# Design review: a minibinder for methylated-DNA–protein-cysteine methyltransferase

The target was methylated-DNA–protein-cysteine methyltransferase from Pseudomonadota.

Target sequence: MTNGKRYWAPVTSRFGTFAAWVDAEGRLLRFHLRAKGAAAIDPEAERNEKKLAQVQRQVTEYDGGKRREFDLELVPAGPEFHKQVWNALLEIPFGETTSYGAIARRVGQANAARAVGVANGANPIALVIPCHRVIGSDGSLTGYGGGLPLKRALLEHEACVVGRPLDLFAQRPRNALLLG

Starting binder sequence: MTKEEKDKLLDEIVETFMKGFYEVPDIPLDPDELSPEMRKLLVEHFKAAMKWMKLLPKANPESSDEELKELQEALKEVNKTVDKIKEQYKKDLQ

Here is the predicted structure of the unmutated complex.
Amino acid sequence: MTNGKRYWAPVTSRFGTFAAWVDAEGRLLRFHLRAKGAAAIDPEAERNEKKLAQVQRQVTEYDGGKRREFDLELVPAGPEFHKQVWNALLEIPFGETTSYGAIARRVGQANAARAVGVANGANPIALVIPCHRVIGSDGSLTGYGGGLPLKRALLEHEACVVGRPLDLFAQRPRNALLLG
Amino acid sequence: MTKEEKDKLLDEIVETFMKGFYEVPDIPLDPDELSPEMRKLLVEHFKAAMKWMKLLPKANPESSDEELKELQEALKEVNKTVDKIKEQYKKDLQ
């Protein structure tokens, strides 16, 4: 871990109160789906709403349906395999979903769907790295760090903005867009 | 072990890890009142979880029994830290 200064703030959303951390350069390090207890996650981080203002603005735009992609520089910490998974998650379009197996194939490890599920759950930058867009191949939500009601709410919001009906048990991902 | 037995074991290992993985962040911790003992346990838990997470992508039904045993032993260390954190939380409430 560098000696660089880190900042955090609560981030308000129509979906709840979250928390985010940036480094001194403003790069997003973590986005947590609960603001309570956030100071314990990185005790050396200084609370500073001004340093998080860009993150807050983009979340507000997401809430309003006016932002479909985040324009933030991301520095998620984790093992190399997790970073490969998180990079693949970033390619899932707003309003679409994919499966754990499809992500495993995309990262070149078709037998690693279990590890993709763990990496998806260990995503340090929720919402912005769209782990909520990965669901079971049968349409089941399976799990989410902010809880299944929040995962469903995020998916329903995105489907509404793009004008697409969402049936989580019958929905198929668009293979050409997700598989490359 | 057979390939089917290894497959079932891997499902159980991941399910167990994920239960513990979500339990620790759900513990309501007050940063101003975080005991030194709890801070140490959170660091231990993070280290154990990272070790386990680095082993998992290599594990599949073709893995040797020794490879799966290593994964299980790493999971036991994760579970020990989760149990310690839960117990320390109860002590810190008193």

All structures here were modeled, and every effect on binding is a prediction rather than a measurement.

## 1. P31L and M53H

For P31L with M53H, the model expected binding to fall sharply, and the starting design remained the parent sequence. Binder P31, in a loop, had rested on target A39 and A40, while M53, in helix 2, had met target H82 and V118. The mutant could not be placed reliably. Either a looser loop or a polar ring beside the target valine could have been responsible.

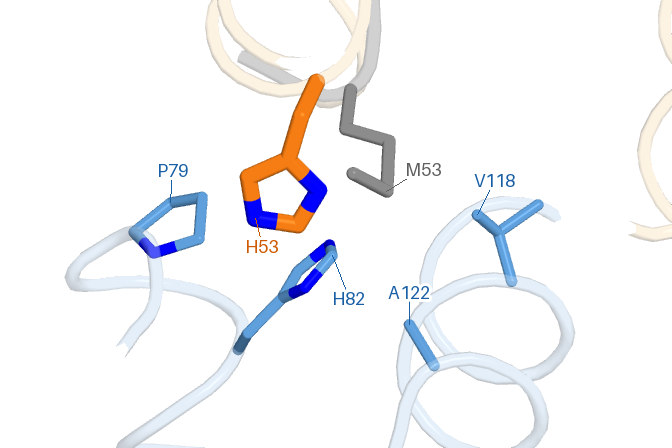
M53H overlaid on the parent pose near target P79, H82, V118 and A122, with the old side chain gray, the new one orange and target residues blue. These views use one predicted model apiece and draw its polar contacts as dashes; the text goes by what most predictions agree on, which may be fewer bonds.

## 2. Y22P

With Y22P installed, the binder was predicted to be far inferior, and the mutation was dropped. Y22, in binder helix 1, had lain against target Y144 and G145, but the mutant had no dependable pose. Proline both removes the aromatic ring and lacks the backbone NH that helices use for hydrogen bonding.

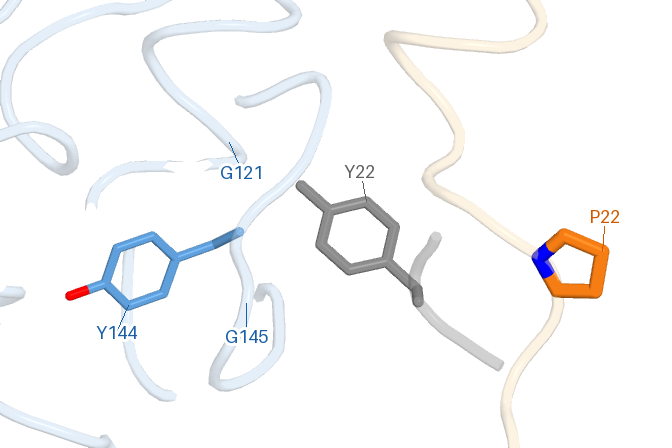
Y22P overlaid on the parent pose near target G121, Y144 and G145.

## 3. Y22Q and P31W

Computationally, the binder carrying Y22Q and P31W bound much less favorably than the parent sequence, which was retained. Glutamine replaced the ring beside target Y144 and G145, and tryptophan replaced the compact proline beside target A39 and A40. The binding arrangement became uncertain. Both poor mutants at binder position 31 had exchanged proline for something larger, but neither isolated that change.

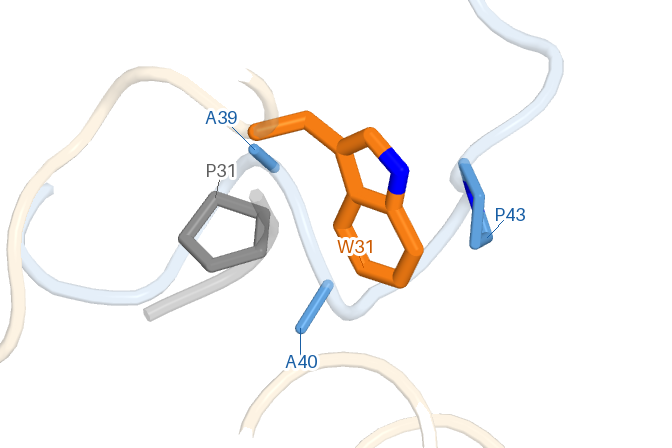
P31W with target A39, A40 and P43.

## 4. L29F and M50Y

For L29F with M50Y, the model expected binding to rise, and this mutant became the parent sequence. L29, in binder helix 1, had made no consistent target contact, whereas F29 reached target A40. In helix 2, Y50 took over methionine's place against target G78 and P79. Flat rings can suit such small, nonpolar residues, although the gain could not be assigned to either mutation.

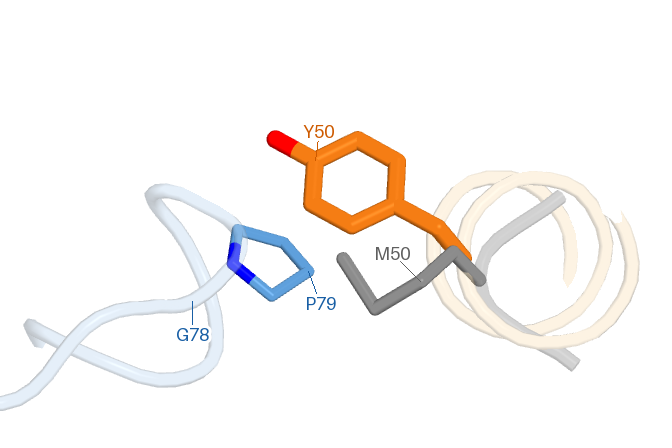
M50Y with target G78 and P79.

## 5. Y50H and M53P

With Y50H and M53P installed, the binder was predicted to be much weaker, and both mutations were discarded. Binder Y50 had covered target G78 and P79, and M53 had touched target H82. No trustworthy pose emerged. Proline may have distorted helix 2, and histidine offered a smaller, more polar ring for the target loop.

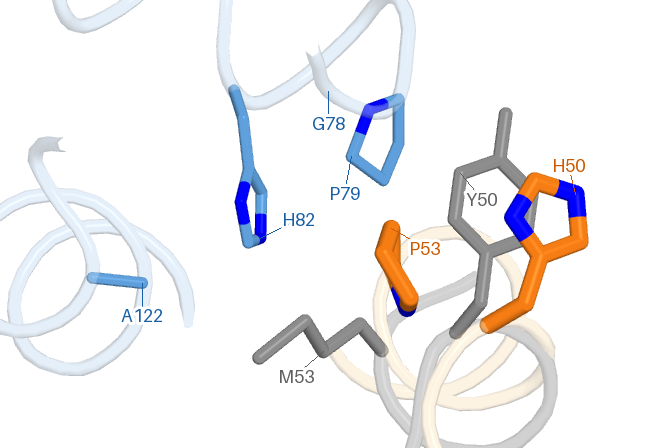
M53P and Y50H overlaid on the parent pose near target G78, P79, H82 and A122.

## 6. P25L and M53F

Computationally, the binder carrying P25L and M53F compared favorably with the parent sequence and replaced it. In binder helix 1, P25 had grazed target H32, K36 and G37, and L25 only brushed target H32 and R34. The larger contact change came at position 53, where methionine had met target H82 and phenylalanine spanned P79, H82, V118 and A122. Binder F17 lost its contact with target V118.

A broad hydrophobic ring plausibly filled the space between these target residues better. However, removing a proline from helix 1 may also have contributed.

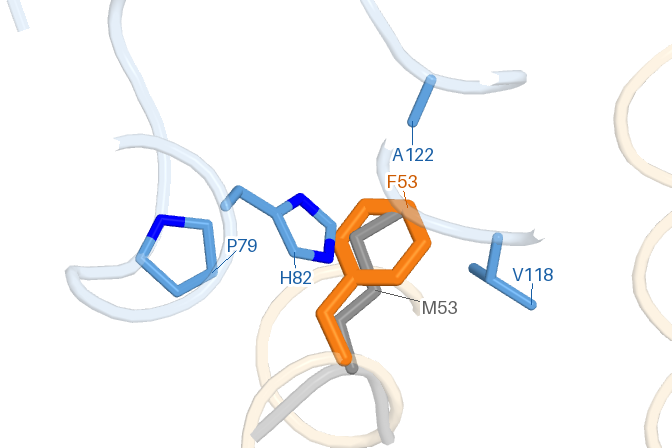
M53F with target P79, H82, V118 and A122.

## 7. D11E and L25E

For D11E with L25E, the model expected binding to fall steeply, so neither mutation was kept. D11, in binder helix 1, had formed a salt bridge with target R114, and L25 had lightly touched target H32 and R34. The mutant's placement was unreliable. Glutamate preserved the charge at position 11 but lengthened the side chain, and it introduced a charge at position 25. Either might have disturbed the fit.

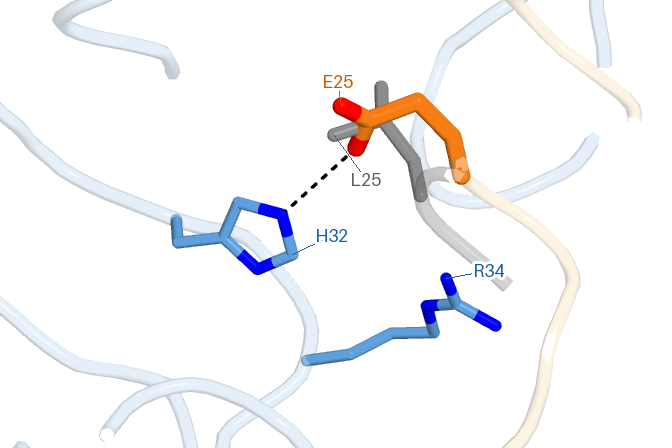
L25E with target H32 and R34.

## 8. P28V

With P28V installed, the binder was predicted to be superior, and it became the parent sequence. P28, in binder helix 1, had leaned on target K36, while V28 merely skimmed target I41. Elsewhere, binder F29 gained contact with target H32 and R34, and F17 returned to target V118. Binder M18 and P31 lost contact with target G121 and A39, respectively.

Because valine itself touched so little, the benefit was probably indirect. Replacing proline may have let this part of the helix settle differently against the target.

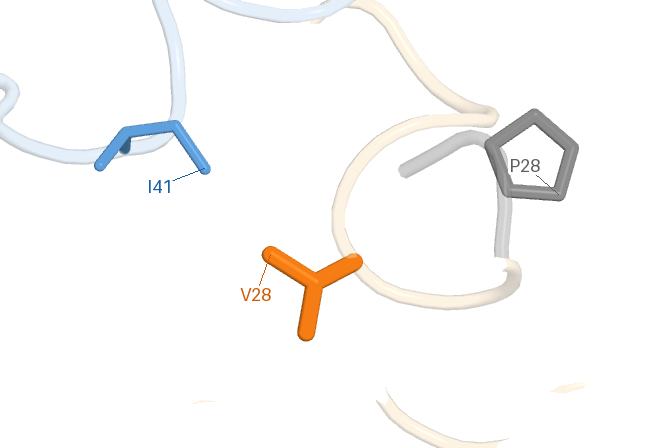
P28V with target I41, showing the old binder overlaid on the new pose.

## 9. F29D

Computationally, the binder carrying F29D bound comparably to the parent sequence, which kept F29. The phenylalanine had rested against target H32, R34 and I41, whereas aspartate retained only R34. An acid near arginine may have offset the lost surface, though no salt bridge appeared. Despite its contacts, the ring seemed dispensable in this sequence.

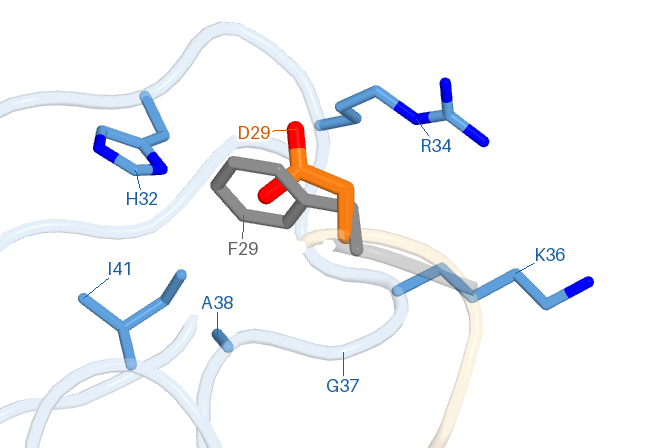
F29D with target H32, R34, K36, G37, A38 and I41.

## 10. V14W and R39D

For V14W with R39D, the model expected a large fall in binding, and the mutant was set aside. V14, in binder helix 1, had nestled against target R114 and V118. R39, in binder helix 2, had hydrogen-bonded to the backbone of target A40 and touched P43. The mutant had no convincing pose. Tryptophan may have crowded the valine's site, while aspartate has neither arginine's reach nor its hydrogen-bond donors.

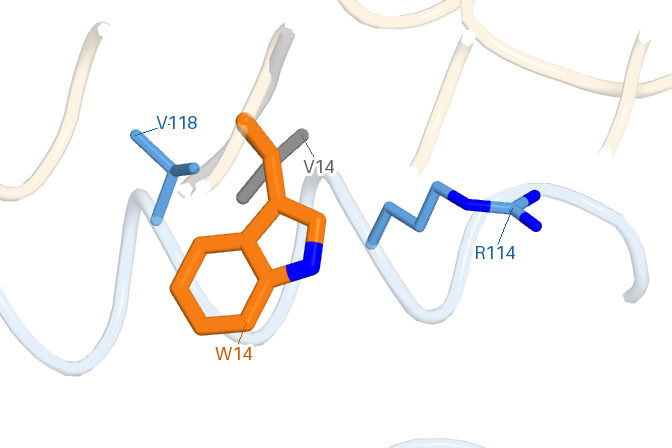
V14W overlaid on the parent pose near target R114 and V118.

## 11. D11L and L56N

With D11L and L56N installed, the binder was predicted to be markedly inferior, and the parent sequence stood. Leucine removed the charge that had paired binder D11 with target R114. In binder helix 2, asparagine put a polar group where L56 had met target A115 and V118. The pose became doubtful, and either chemical mismatch could have accounted for it.

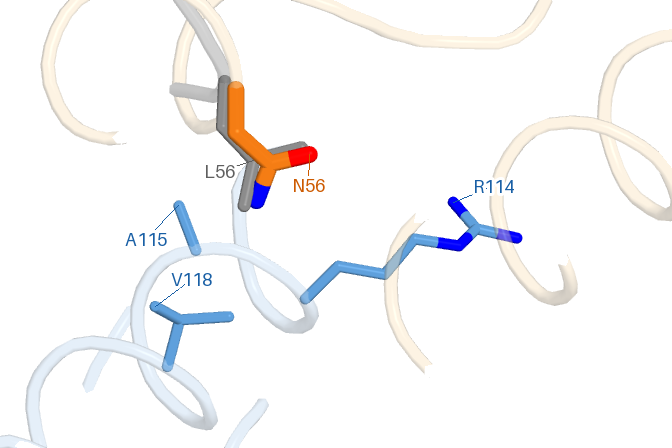
L56N overlaid on the parent pose near target R114, A115 and V118.

## 12. L10Y and L56F

Computationally, the binder carrying L10Y and L56F bound far less favorably than the parent sequence and was not kept. L10, in binder helix 1, had lain along target R114, and L56 against target A115 and V118. The mutant could not be positioned with confidence. Both mutations enlarged a leucine to an aromatic side chain, suggesting that at least one site had little spare room.

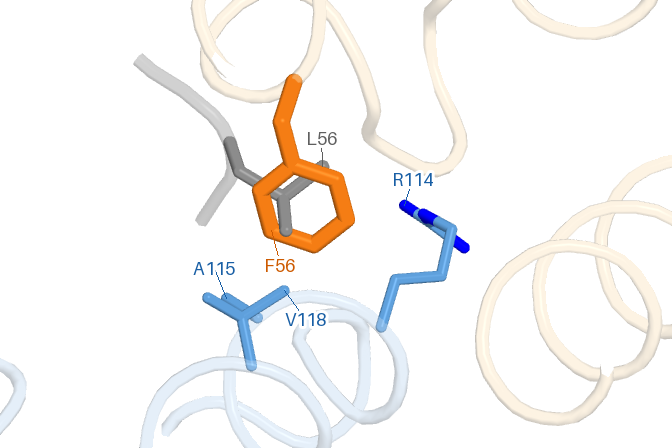
L56F with target R114, A115 and V118.

## 13. P57Q

For P57Q, the model expected binding to hold, and the parent sequence kept its proline. P57, in binder helix 2, had touched target F81 and A115, while Q57 kept only F81. Binder F53 gained target F81 and lost P79. Binder Y22 gained contact with target Y144, including a hydrogen bond to its backbone, and binder D30 lost a backbone hydrogen bond with target K36. These small exchanges may have canceled out.

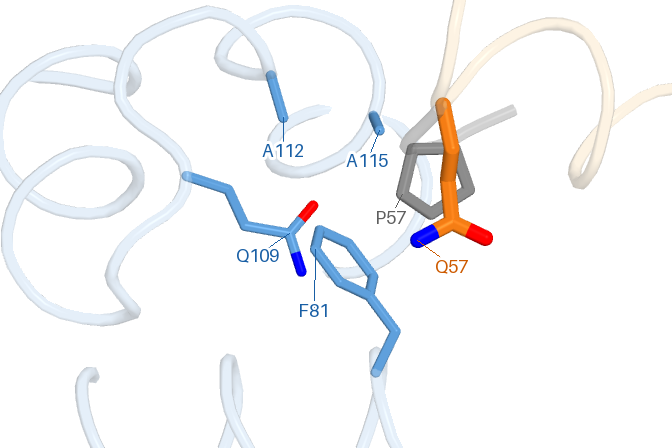
P57Q with target F81, Q109, A112 and A115.

## 14. D26E and E33F

With D26E and E33F installed, the binder was predicted to be inferior, and both mutations were left behind. In binder helix 1, E26 preserved aspartate's salt bridge with target R34. In the binder loop, E33 had just reached target A40, but F33 found no lasting contact. Binder P31 gained target G37, while D30 lost both its salt bridge and its backbone hydrogen bond with target K36. That loss, or an exposed hydrophobic ring, may explain the decline.

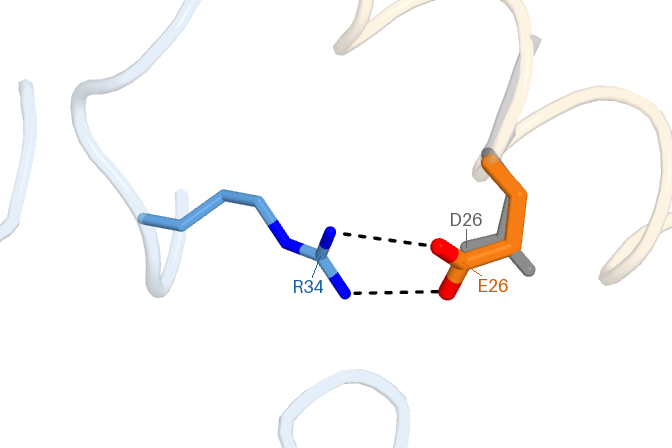
D26E with target R34.

## 15. Y22S

Computationally, the binder carrying Y22S performed about as well as the parent sequence, which retained Y22. The tyrosine had rested on target G145, and serine made no consistent contact. The ring therefore seemed to contribute little here. Although the parent sequence had since changed, this suggested that Y22P had suffered from backbone distortion, and that P31W may have mattered more than Y22Q in their shared mutant.

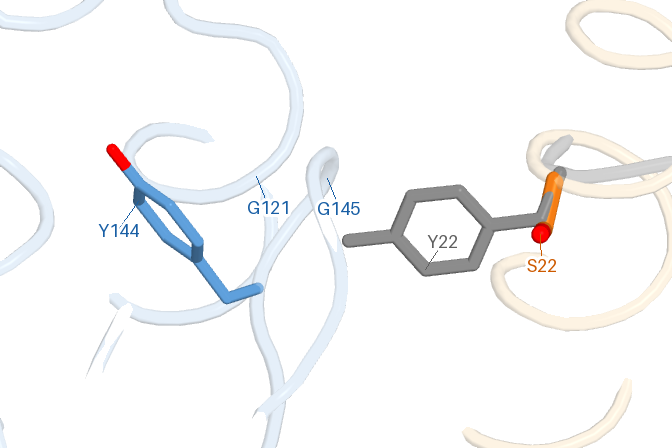
Y22S with target G121, Y144 and G145.

## 16. V14S and R39S

For V14S with R39S, the model expected binding to drop substantially, and the pair was rejected. Binder S14 only grazed target R114 and V118, where valine had fitted closely. Binder S39 lost arginine's hydrogen bond to the target A40 backbone and its contact with P43. New contacts from binder M18, F53 and L56 to target G121, A122 and F81, respectively, did not compensate. At least one of V14 and R39 appeared important, but they were never changed separately.

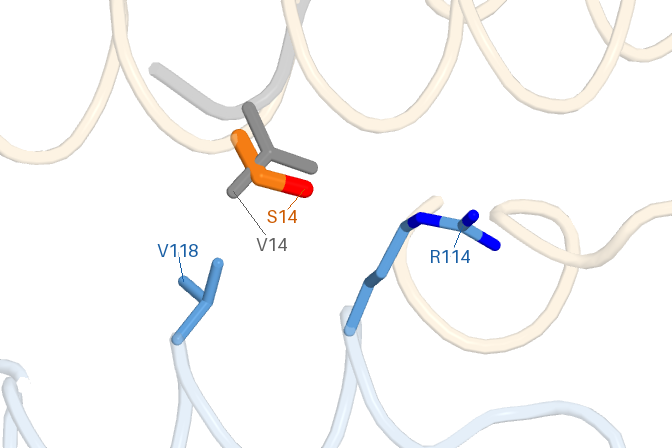
V14S with target R114 and V118.

## 17. V28D

With V28D installed, the binder was predicted to be far weaker, so valine stayed. Binder V28 had lightly touched target I41, whereas D28 lay against target K36 and formed a salt bridge with it. Binder F29 left target H32, R34 and I41 for A40, while binder M18 and K54 gained target G121 and P79, respectively.

Both proline and aspartate at position 28 had contacted target K36 and fared worse than valine, hinting at a less favorable local arrangement. F29's lost contacts were an incomplete explanation, since F29D had been tolerated.

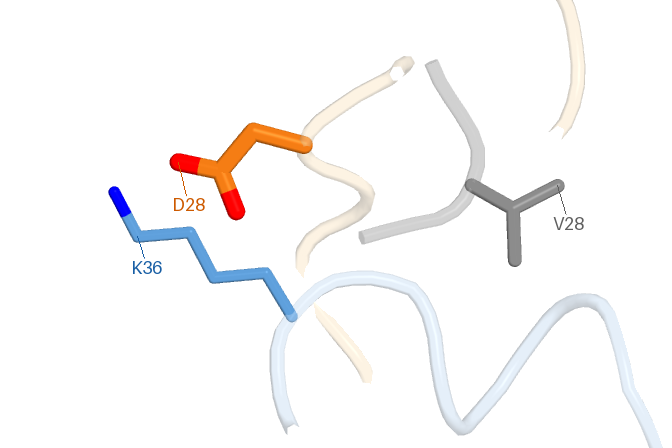
V28D with target K36, showing the old binder overlaid on the new pose.

## 18. D11G

Computationally, the binder carrying D11G bound much less favorably than the parent sequence, which remained in place. Glycine removed the side chain that had formed the salt bridge with target R114, and no reliable pose remained. This mutant isolated binder position 11, supporting a role for aspartate that fitted the mutants containing D11E and D11L. Glycine may also have destabilized helix 1.

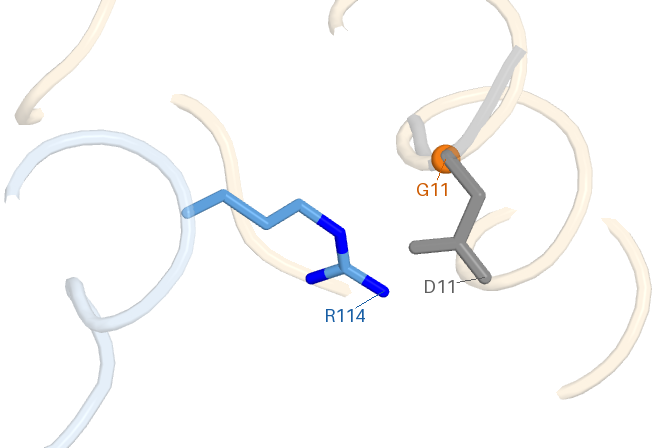
D11G overlaid on the parent pose near target R114.

## The best design and what the target favored

The best design was mutant 8, which carried P25L, P28V, L29F, M50Y and M53F. It was predicted to bind far better than the starting design, and its interface was modeled with confidence.

Final binder sequence: MTKEEKDKLLDEIVETFMKGFYEVLDIVFDPDELSPEMRKLLVEHFKAAYKWFKLLPKANPESSDEELKELQEALKEVNKTVDKIKEQYKKDLQ

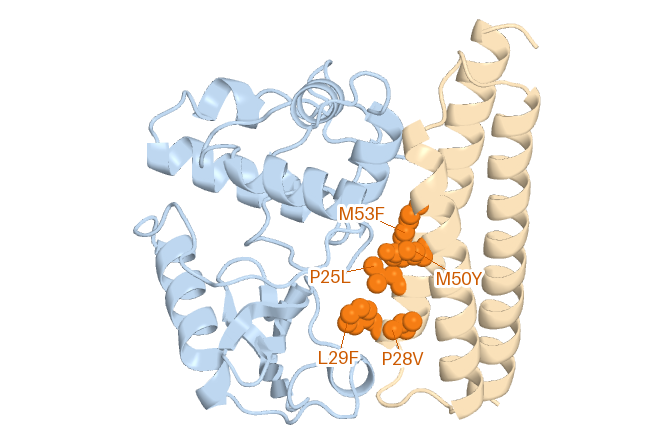
The final complex, with the target pale blue, the binder pale orange and side chains that differ from the start as orange spheres.

The predictions favored an acidic and aliphatic cluster around target R114. Binder D7 and D11 formed salt bridges with it, while L10 and V14 lay alongside. Nearby, binder V14, F17, M18, W52, F53 and L56 surrounded target V118, and F21 met target A122. The best-scoring arrangements kept aspartate at position 11 and medium-sized hydrophobic side chains at 10, 14 and 56, although the latter were changed only in double mutants.

Aromatic side chains were favored at binder positions 50 and 53, against target P79 and, for F53, H82 and V118. Both arrived alongside other mutations. Toward target H32 through P43, the favored design had L25 and V28, salt bridges from binder D26 to target R34 and from binder D30 to target K36, and binder R39 reaching the target A40 backbone. Binder positions 22, 29 and 57 each tolerated a polar replacement.

The predictions argued against new helical prolines, aspartate at binder position 28, and replacing D11. More tentatively, they disfavored larger residues at binder position 31 and bulky or polar replacements for the hydrophobic residues around target R114 and V118. An added salt bridge was not enough to improve predicted binding when the surrounding fit changed with it.